# Nanobody designs against a Lewinella DUF1573 protein

The target is a DUF1573 domain-containing protein from Lewinella sp. 4G2, possibly a single domain of it.

Target sequence: MLFALLLTVISWSQQADLPVQWVGNKDVVLGTIPRGEDHTITYQFRNLTDGPLLIENVRTSCGCTSSDWEERPVAPDSFGSINVTYDSTKRGYFRKNVKVFFVGHRGGHRLSLSGFVE

Starting nanobody: QVQLVETGGGLVQPGGSLKLSCAASGSTVSSYIMGWYRQAPGKQRELVATMLPNGKTFSEDSVKGRFTISRDNAKNTVYLQMNSLKPEDTAVYYCNAYYVSRIRKSYWGQGTQVTVSS

Predicted starting complex, target first:
Amino acid sequence: MLFALLLTVISWSQQADLPVQWVGNKDVVLGTIPRGEDHTITYQFRNLTDGPLLIENVRTSCGCTSSDWEERPVAPDSFGSINVTYDSTKRGYFRKNVKVFFVGHRGGHRLSLSGFVE
Amino acid sequence: QVQLVETGGGLVQPGGSLKLSCAASGSTVSSYIMGWYRQAPGKQRELVATMLPNGKTFSEDSVKGRFTISRDNAKNTVYLQMNSLKPEDTAVYYCNAYYVSRIRKSYWGQGTQVTVSS
């Protein structure tokens, strides 16, 4: 009996193609917030690629939500961030989607922000 | 494909300056995200400066205000001007060309040693 082994030389035919790992919850719940104050949430991500990662665009679901990010490329294994600001002028429950696109990567990454404006 | 050759490293006193060059052949530097990375013994390679194809530049916080990346398209060369050098800047410095497309590809030079001796 030659080998307990085998060695299957598993060629690398499958790659995980996730460019980022999001830090913390992608779906942020603010709870009850006072009317008329801007609220800013920071979403963080870790660059899982072996090259510099750039945010191409961030889409928000309405004009009541804005986003801000630095054009600075995020180095491999480093952290980037996106600030999302909700203007709390309309009372009641809200849930807003934010979609993040990275240069050279297909598809968007969905984040959300929800709460209740008193 | 692009080939990259770094030059300009050497021994320098703290507070001194060096200008590194990264000569490229086989493709134009303006087609890539160009970067300077450094690796000190026993440490991971880290990004220090980046230039986008459109010419916009970034310096990382650890070197911000001291290192400046620049480009000469006629010579197909990228530079790193290093001022106010500190012993902690001692490392091998690598030039990187990152092609951001559906098929992402990173090209590296051989590196050039920078030693800042107190």
């Amino acid at each position: 009996m030659l080998f307990a082994l085998l060695l299957t030389v598993i060629s690398w035919s499958q790659q995980a193609d996730l460019p980022v790992q999001w830090v913390g919850n992608k779906d942020v719940v603010l709870g009850t917030i006072p009317r008329g104050e801007d609220h800013t949430i920071t979403y963080q991500f870790r660059n899982l690629t072996d090259g510099p990662l750039l945010i191409e665009n961030v889409r928000t679901s309405c004009g009541c939500t804005s986003s801000d990010w630095e054009e600075r490329p995020v180095a491999p294994d480093s952290f980037g961030s996106i600030n999302v600001t909700y203007d709390s002028t309309k009372r009641g429950y809200f849930r807003k989607n934010v979609k993040v696109f990275f240069v050279g990567h297909r598809g968007g990454h969905r984040l959300s922000l929800s709460g209740f404006v008193e | 494909q692009v080939q990259l050759v770094e030059t300009g490293g050497g021994l320098v006193q703290p507070g001194g300056s060096l200008k590194l060059s990264c000569a490229a052949s086989g493709s134009t530097v303006s087609s890539y995200i160009m970067g300077w990375y450094r690796q000190a013994p026993g440490k991971q390679r880290e990004l220090v400066a980046t230039m986008l194809p459109n010419g916009k530049t970034f310096s990382e916080d650890s070197v911000k205000g001291r290192f400046t990346i620049s480009r000469d398209n006629a010579k197909n060369t990228v530079y790193l001007q290093m001022n106010s050098l500190k012993p902690e800047d001692t490392a091998v410095y690598y030039c990187n060309a990152y092609y951001v497309s559906r098929i992402r590809k990173s090209y590296w030079g051989q590196g050039t040693q920078v030693t800042v001796s107190s």

The site consists mostly of target loops, around P52, R72 and H105, with D17 on a helix. Numbering runs sequentially along each chain, without an antibody scheme. All structures and outcomes here are computed rather than measured, and real binding may differ. Each design modifies the incumbent, the best sequence so far.

## Design 1: S59Y

Binder S59, in CDR2, has a backbone hydrogen bond with target R72. Benchmarked against the starting nanobody, the S59Y variant ranks higher for predicted binding and becomes the incumbent.

The tyrosine only grazes R72, but binder D61 gains a salt bridge to it, and binder V100 meets target G104. The benefit is probably indirect.

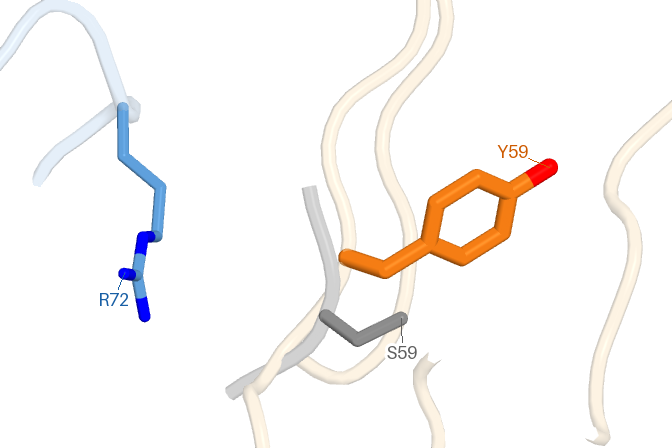
S59Y beside target R72, with the old side chain gray, the new one orange and target residues blue. Here and below, any dashes link polar atoms that lie close in one sampled model; the text goes by what most predictions agree on, which may be fewer bonds.

## Design 2: L52F, Y59K, Y98W, S106A

In CDR2, L52 rests on target L54 and Y59 grazes target R72. In CDR3, Y98 lies against target G51 and P52, and S106 hydrogen-bonds to the target D50 backbone. The variant's predicted grip loosens sharply.

No reliable pose emerges. Alanine removes a hydroxyl and lysine brings positive charge near R72, but neither effect is isolated.

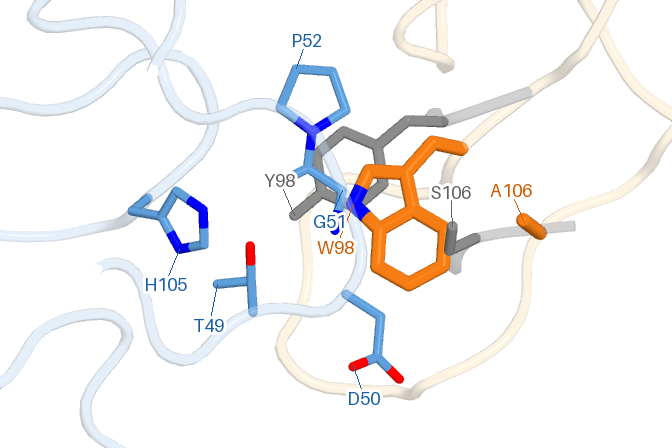
Y98W and S106A with target T49, D50, G51, P52 and H105.

## Design 3: L52F

Only binder L52, the partner of target L54, changes. Taken on its own, L52F appears to strongly disfavor predicted binding.

The model cannot place the variant with confidence. The larger, rigid ring may not fit the interface as currently arranged.

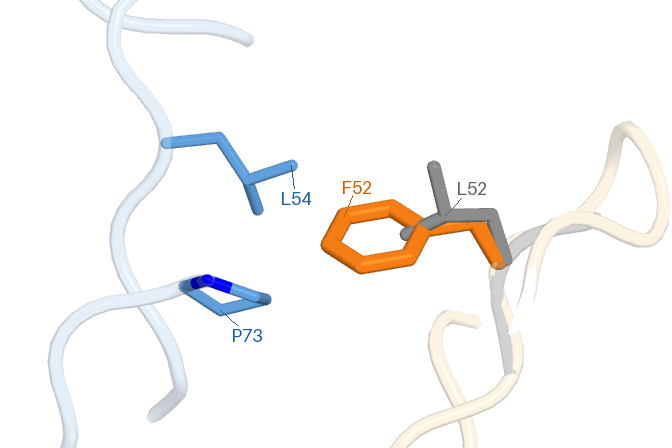
L52F, superposed on the earlier pose, with target L54 and P73.

## Design 4: S101P, R104L, S106F

In CDR3, S101 brushes target G104 and S106 bonds to target D50. Binder R104 forms a salt bridge with target D17 and hydrogen bonds with target G104 and H105. Against the incumbent, the variant ranks far lower for predicted binding.

Its pose is uncertain. Leucine and phenylalanine cannot supply those polar side-chain contacts, and proline may distort the loop.

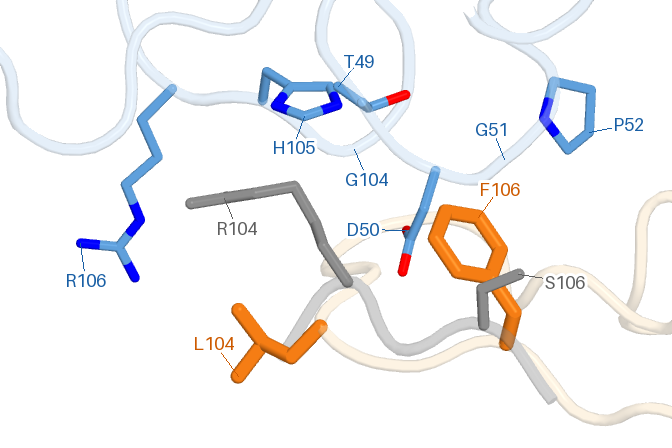
R104L and S106F with target T49 to P52 and G104 to R106.

## Design 5: I33Y, Y59D, S101T, S106N

Binder I33, in CDR1, sits against target P52. Y59 and S101 lightly touch target R72 and G104, respectively, and S106 bonds to target D50. The modelled grip loosens.

Without a dependable pose, the loss cannot be traced to any one replacement.

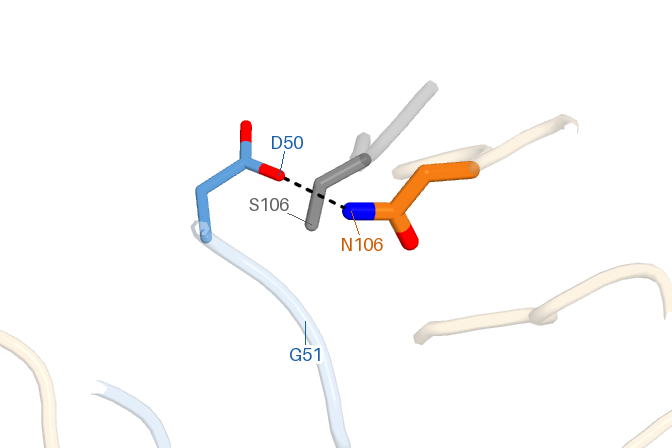
S106N with target D50 and G51.

## Design 6: I33F

The binder isoleucine against target P52 becomes phenylalanine. By itself, I33F appears roughly binding-neutral in the prediction, and the incumbent stays.

F33 keeps the P52 contact, while binder L52 loses target L54. Either hydrophobic side chain seems able to cover the proline.

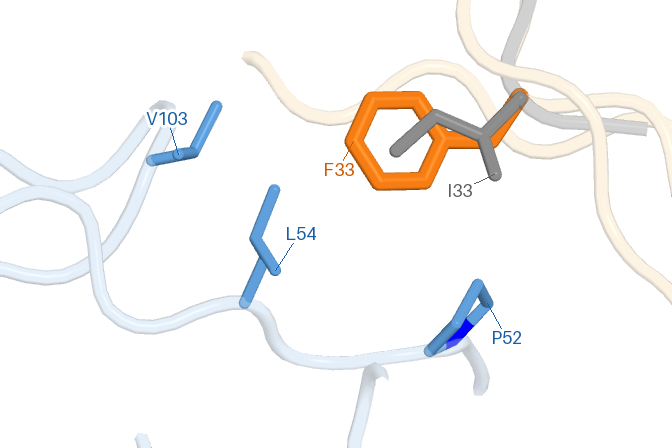
I33F with target P52, L54 and V103.

## Design 7: S106H

Binder S106 nestles against target D50 and hydrogen-bonds to its backbone. Benchmarked against the incumbent, the S106H variant ranks lower for predicted binding.

No convincing pose results. Histidine can form hydrogen bonds, but probably lacks the short reach that suits serine to this backbone.

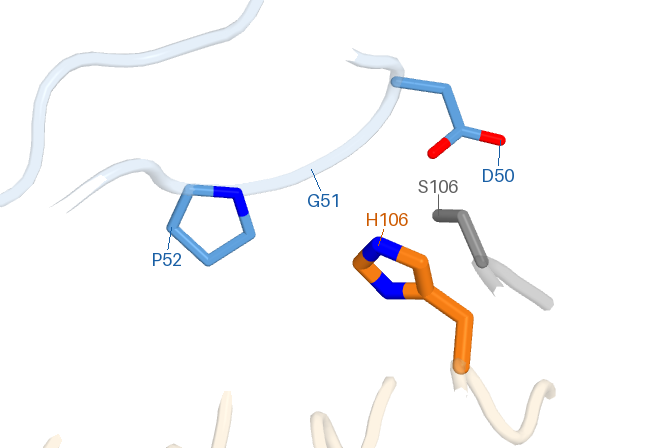
S106H with target D50, G51 and P52.

## Design 8: Y32L, F58Y, Y98W

Binder Y32, in CDR1, has no lasting target contact. F58, in CDR2, lies along target E71 to P73, and Y98 covers target G51 and P52. The expected grip loosens greatly.

The placement is unreliable. Enlarging the contacting aromatics may crowd the interface, though neither is tested alone.

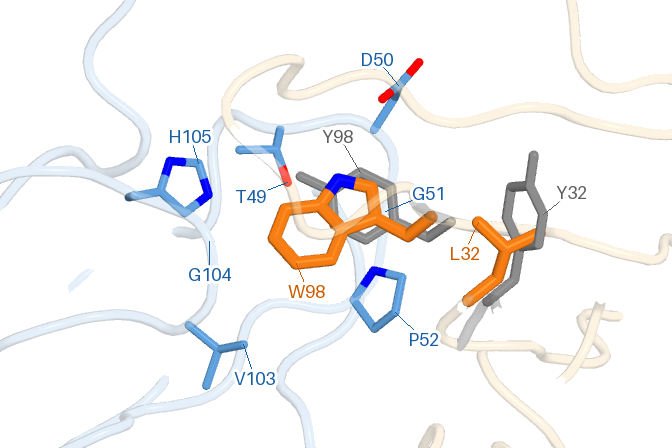
Y98W and Y32L with target T49 to P52 and V103 to H105.

## Design 9: F58Y, Y59S, Y99D, R104G

Binder F58 and Y59 face the target R72 loop, Y99 in CDR3 has no steady partner, and R104 engages target D17, G104 and H105. Taken together, the replacements appear to disfavor predicted binding.

The model settles on no pose. Losing the arginine's polar contacts and undoing S59Y could both contribute.

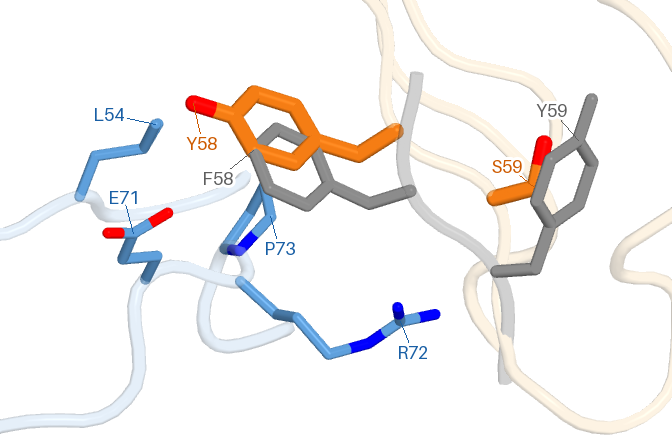
F58Y and Y59S with target L54, E71, R72 and P73.

## Design 10: L52Y, Y59L, S101L

Binder L52 contacts target L54, while Y59 and S101 skim target R72 and G104, respectively. Against the incumbent, the variant ranks far lower for predicted binding.

No trustworthy pose appears. The result echoes design 3, suggesting that a ring at binder position 52 is awkward in this background.

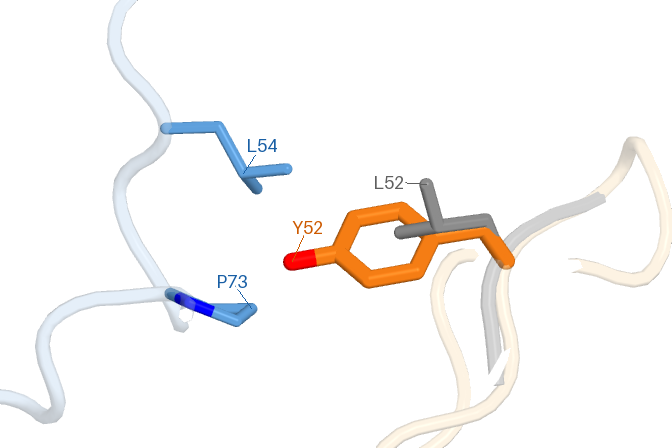
L52Y, superposed on the earlier pose, with target L54 and P73.

## Design 11: Y32L, I33F, Y99D, K105R

Binder I33 touches target P52, whereas Y32, Y99 and CDR3's K105 make no consistent target contact. The predicted grip tightens, and all four replacements enter the incumbent.

F33 stays on P52, binder R105 just reaches target D50, and L32 and D99 remain uninvolved. These contacts do not explain the gain, and I33F alone is about neutral.

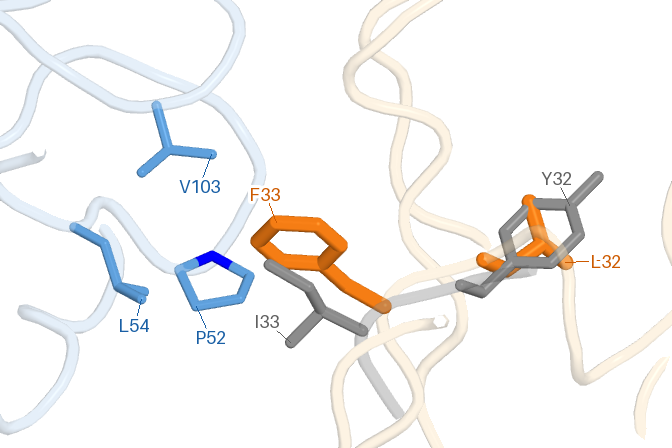
I33F and Y32L with target P52, L54 and V103.

## Design 12: L52F, V100E, I103T

Binder L52 leans on target L54. In CDR3, V100 touches target G104 and I103 has no regular partner. As a set, the replacements appear to favor predicted binding, and the variant becomes the incumbent.

The pose shifts. Binder F52 now fits among target P52, L54, P73 and V103, binder E100 hydrogen-bonds to target H105, and T103 stays free. Binder F33 gains target G104, K56 gains target L54, and Y98 trades target P52 for T49. Binder F58 leaves L54, and R104 loses its bond to target G104.

The shift plausibly lets the ring fill a hydrophobic patch that it could not use in design 3. Which accompanying or earlier replacements enable this is unresolved.

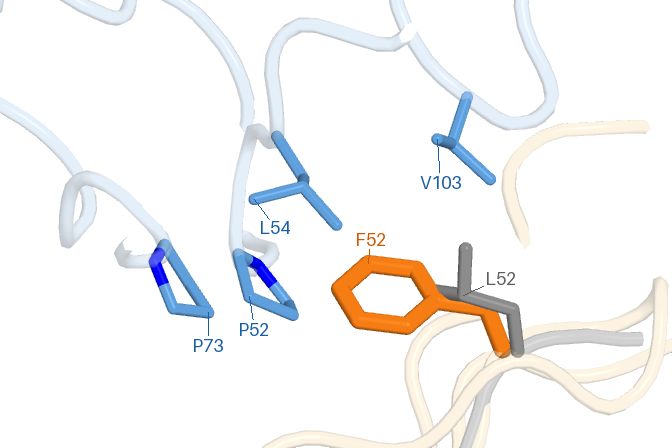
L52F with target P52, L54, P73 and V103, the previous binder superposed on the variant's pose.

## Design 13: F52L, E100W, S106N

Binder F52 occupies the hydrophobic patch, E100 bonds to target H105, and S106 bonds to target D50. Benchmarked against the incumbent, the variant ranks far lower for predicted binding.

Its docking is uncertain. Three contacting side chains change at once, so their effects cannot be separated.

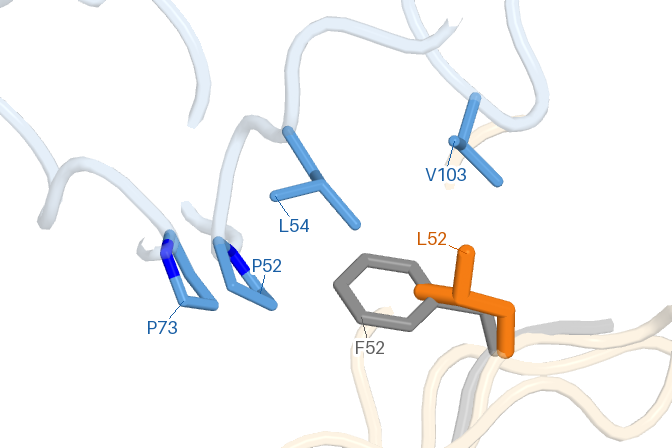
F52L, superposed on the earlier pose, with target P52, L54, P73 and V103.

## Design 14: F52L, E100V, R102S, R105P

Binder F52 and E100 hold the patch and target H105, respectively. In CDR3, R102 has no stable contact and R105 grazes target D50. The computed grip loosens markedly.

The pose moves again. L52 retains only target L54, and V100 touches target G104 and H105 without the hydrogen bond. S102 stays free and P105 still grazes D50. Binder F33 and K56 lose their recent gains, while Y37, F58 and Y98 pick up target P76, L54 and P52. Thinner packing and the missing bond may contribute, as may proline in CDR3.

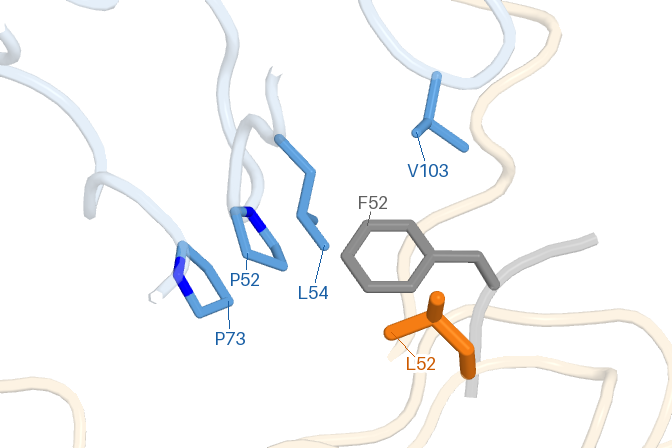
F52L with target P52, L54, P73 and V103.

## Design 15: F52V

Binder F52 spans target P52, L54, P73 and V103. Taken on its own, F52V appears to strongly disfavor predicted binding.

No confident placement remains. Valine is hydrophobic but probably too short to bridge these loops.

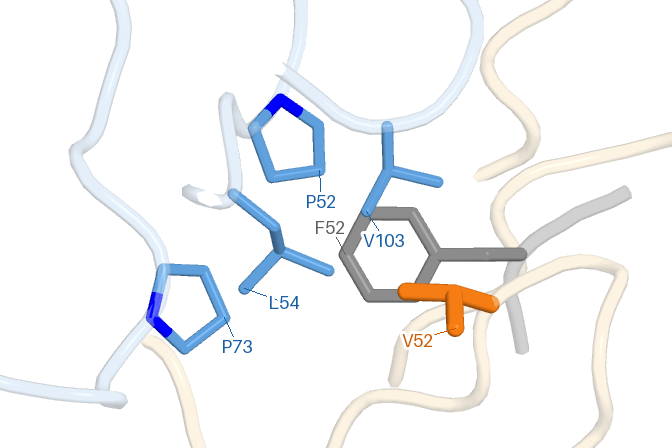
F52V with target P52, L54, P73 and V103.

## Design 16: F52L, Y98W, S106G

Binder F52 fills the patch, Y98 lines target T49 to G51, and S106 bonds to target D50. Against the incumbent, the variant ranks far lower for predicted binding.

The pose is undetermined. A smaller residue at 52, a bulkier one at 98 and the lost hydroxyl at 106 are all possible causes.

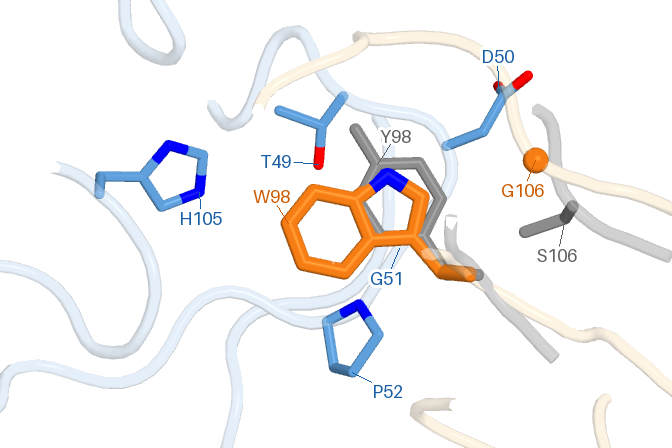
Y98W and S106G with target T49, D50, G51, P52 and H105.

## What the target wants

Design 12 is the best overall, with a confidently modelled interface and far better predicted binding than the start. It carries Y32L, I33F, L52F, S59Y, Y99D, V100E, I103T and K105R.

Final sequence: QVQLVETGGGLVQPGGSLKLSCAASGSTVSSLFMGWYRQAPGKQRELVATMFPNGKTFYEDSVKGRFTISRDNAKNTVYLQMNSLKPEDTAVYYCNAYDESRTRRSYWGQGTQVTVSS

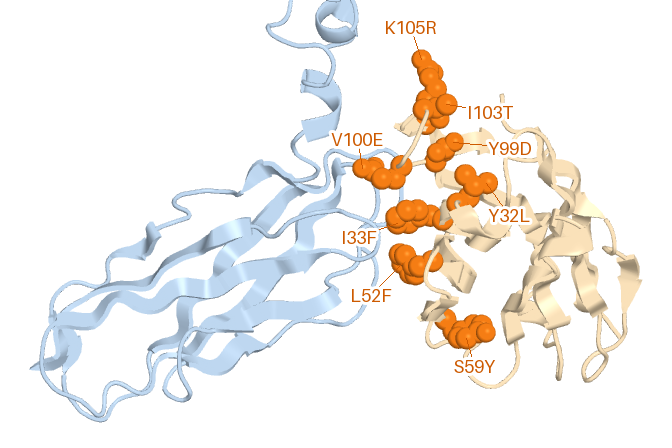
The final complex, with the target pale blue, the binder pale orange and side chains that differ from the start as orange spheres.

The predictions favor a hydrophobic center, with binder F52 among target P52, L54, P73 and V103, and binder F33 beside it. F52 depends on context, since it is strongly disfavored in the earlier background. Binder F58 and L47 cover target P73, and binder Y98 covers target T49 to G51.

Around this center, they favor matched polar groups: acidic binder E60 and D61 for target R72, a hydrogen-bonding E100 for target H105, and a small serine at binder 106 for the target D50 backbone. Y59 appears to help indirectly.

The clearest replacements to avoid are valine at binder 52 and histidine at 106. Y98W, F58Y and removal of binder R104 also occur only in lower-ranked designs, but always alongside other changes, so the case against them is weaker.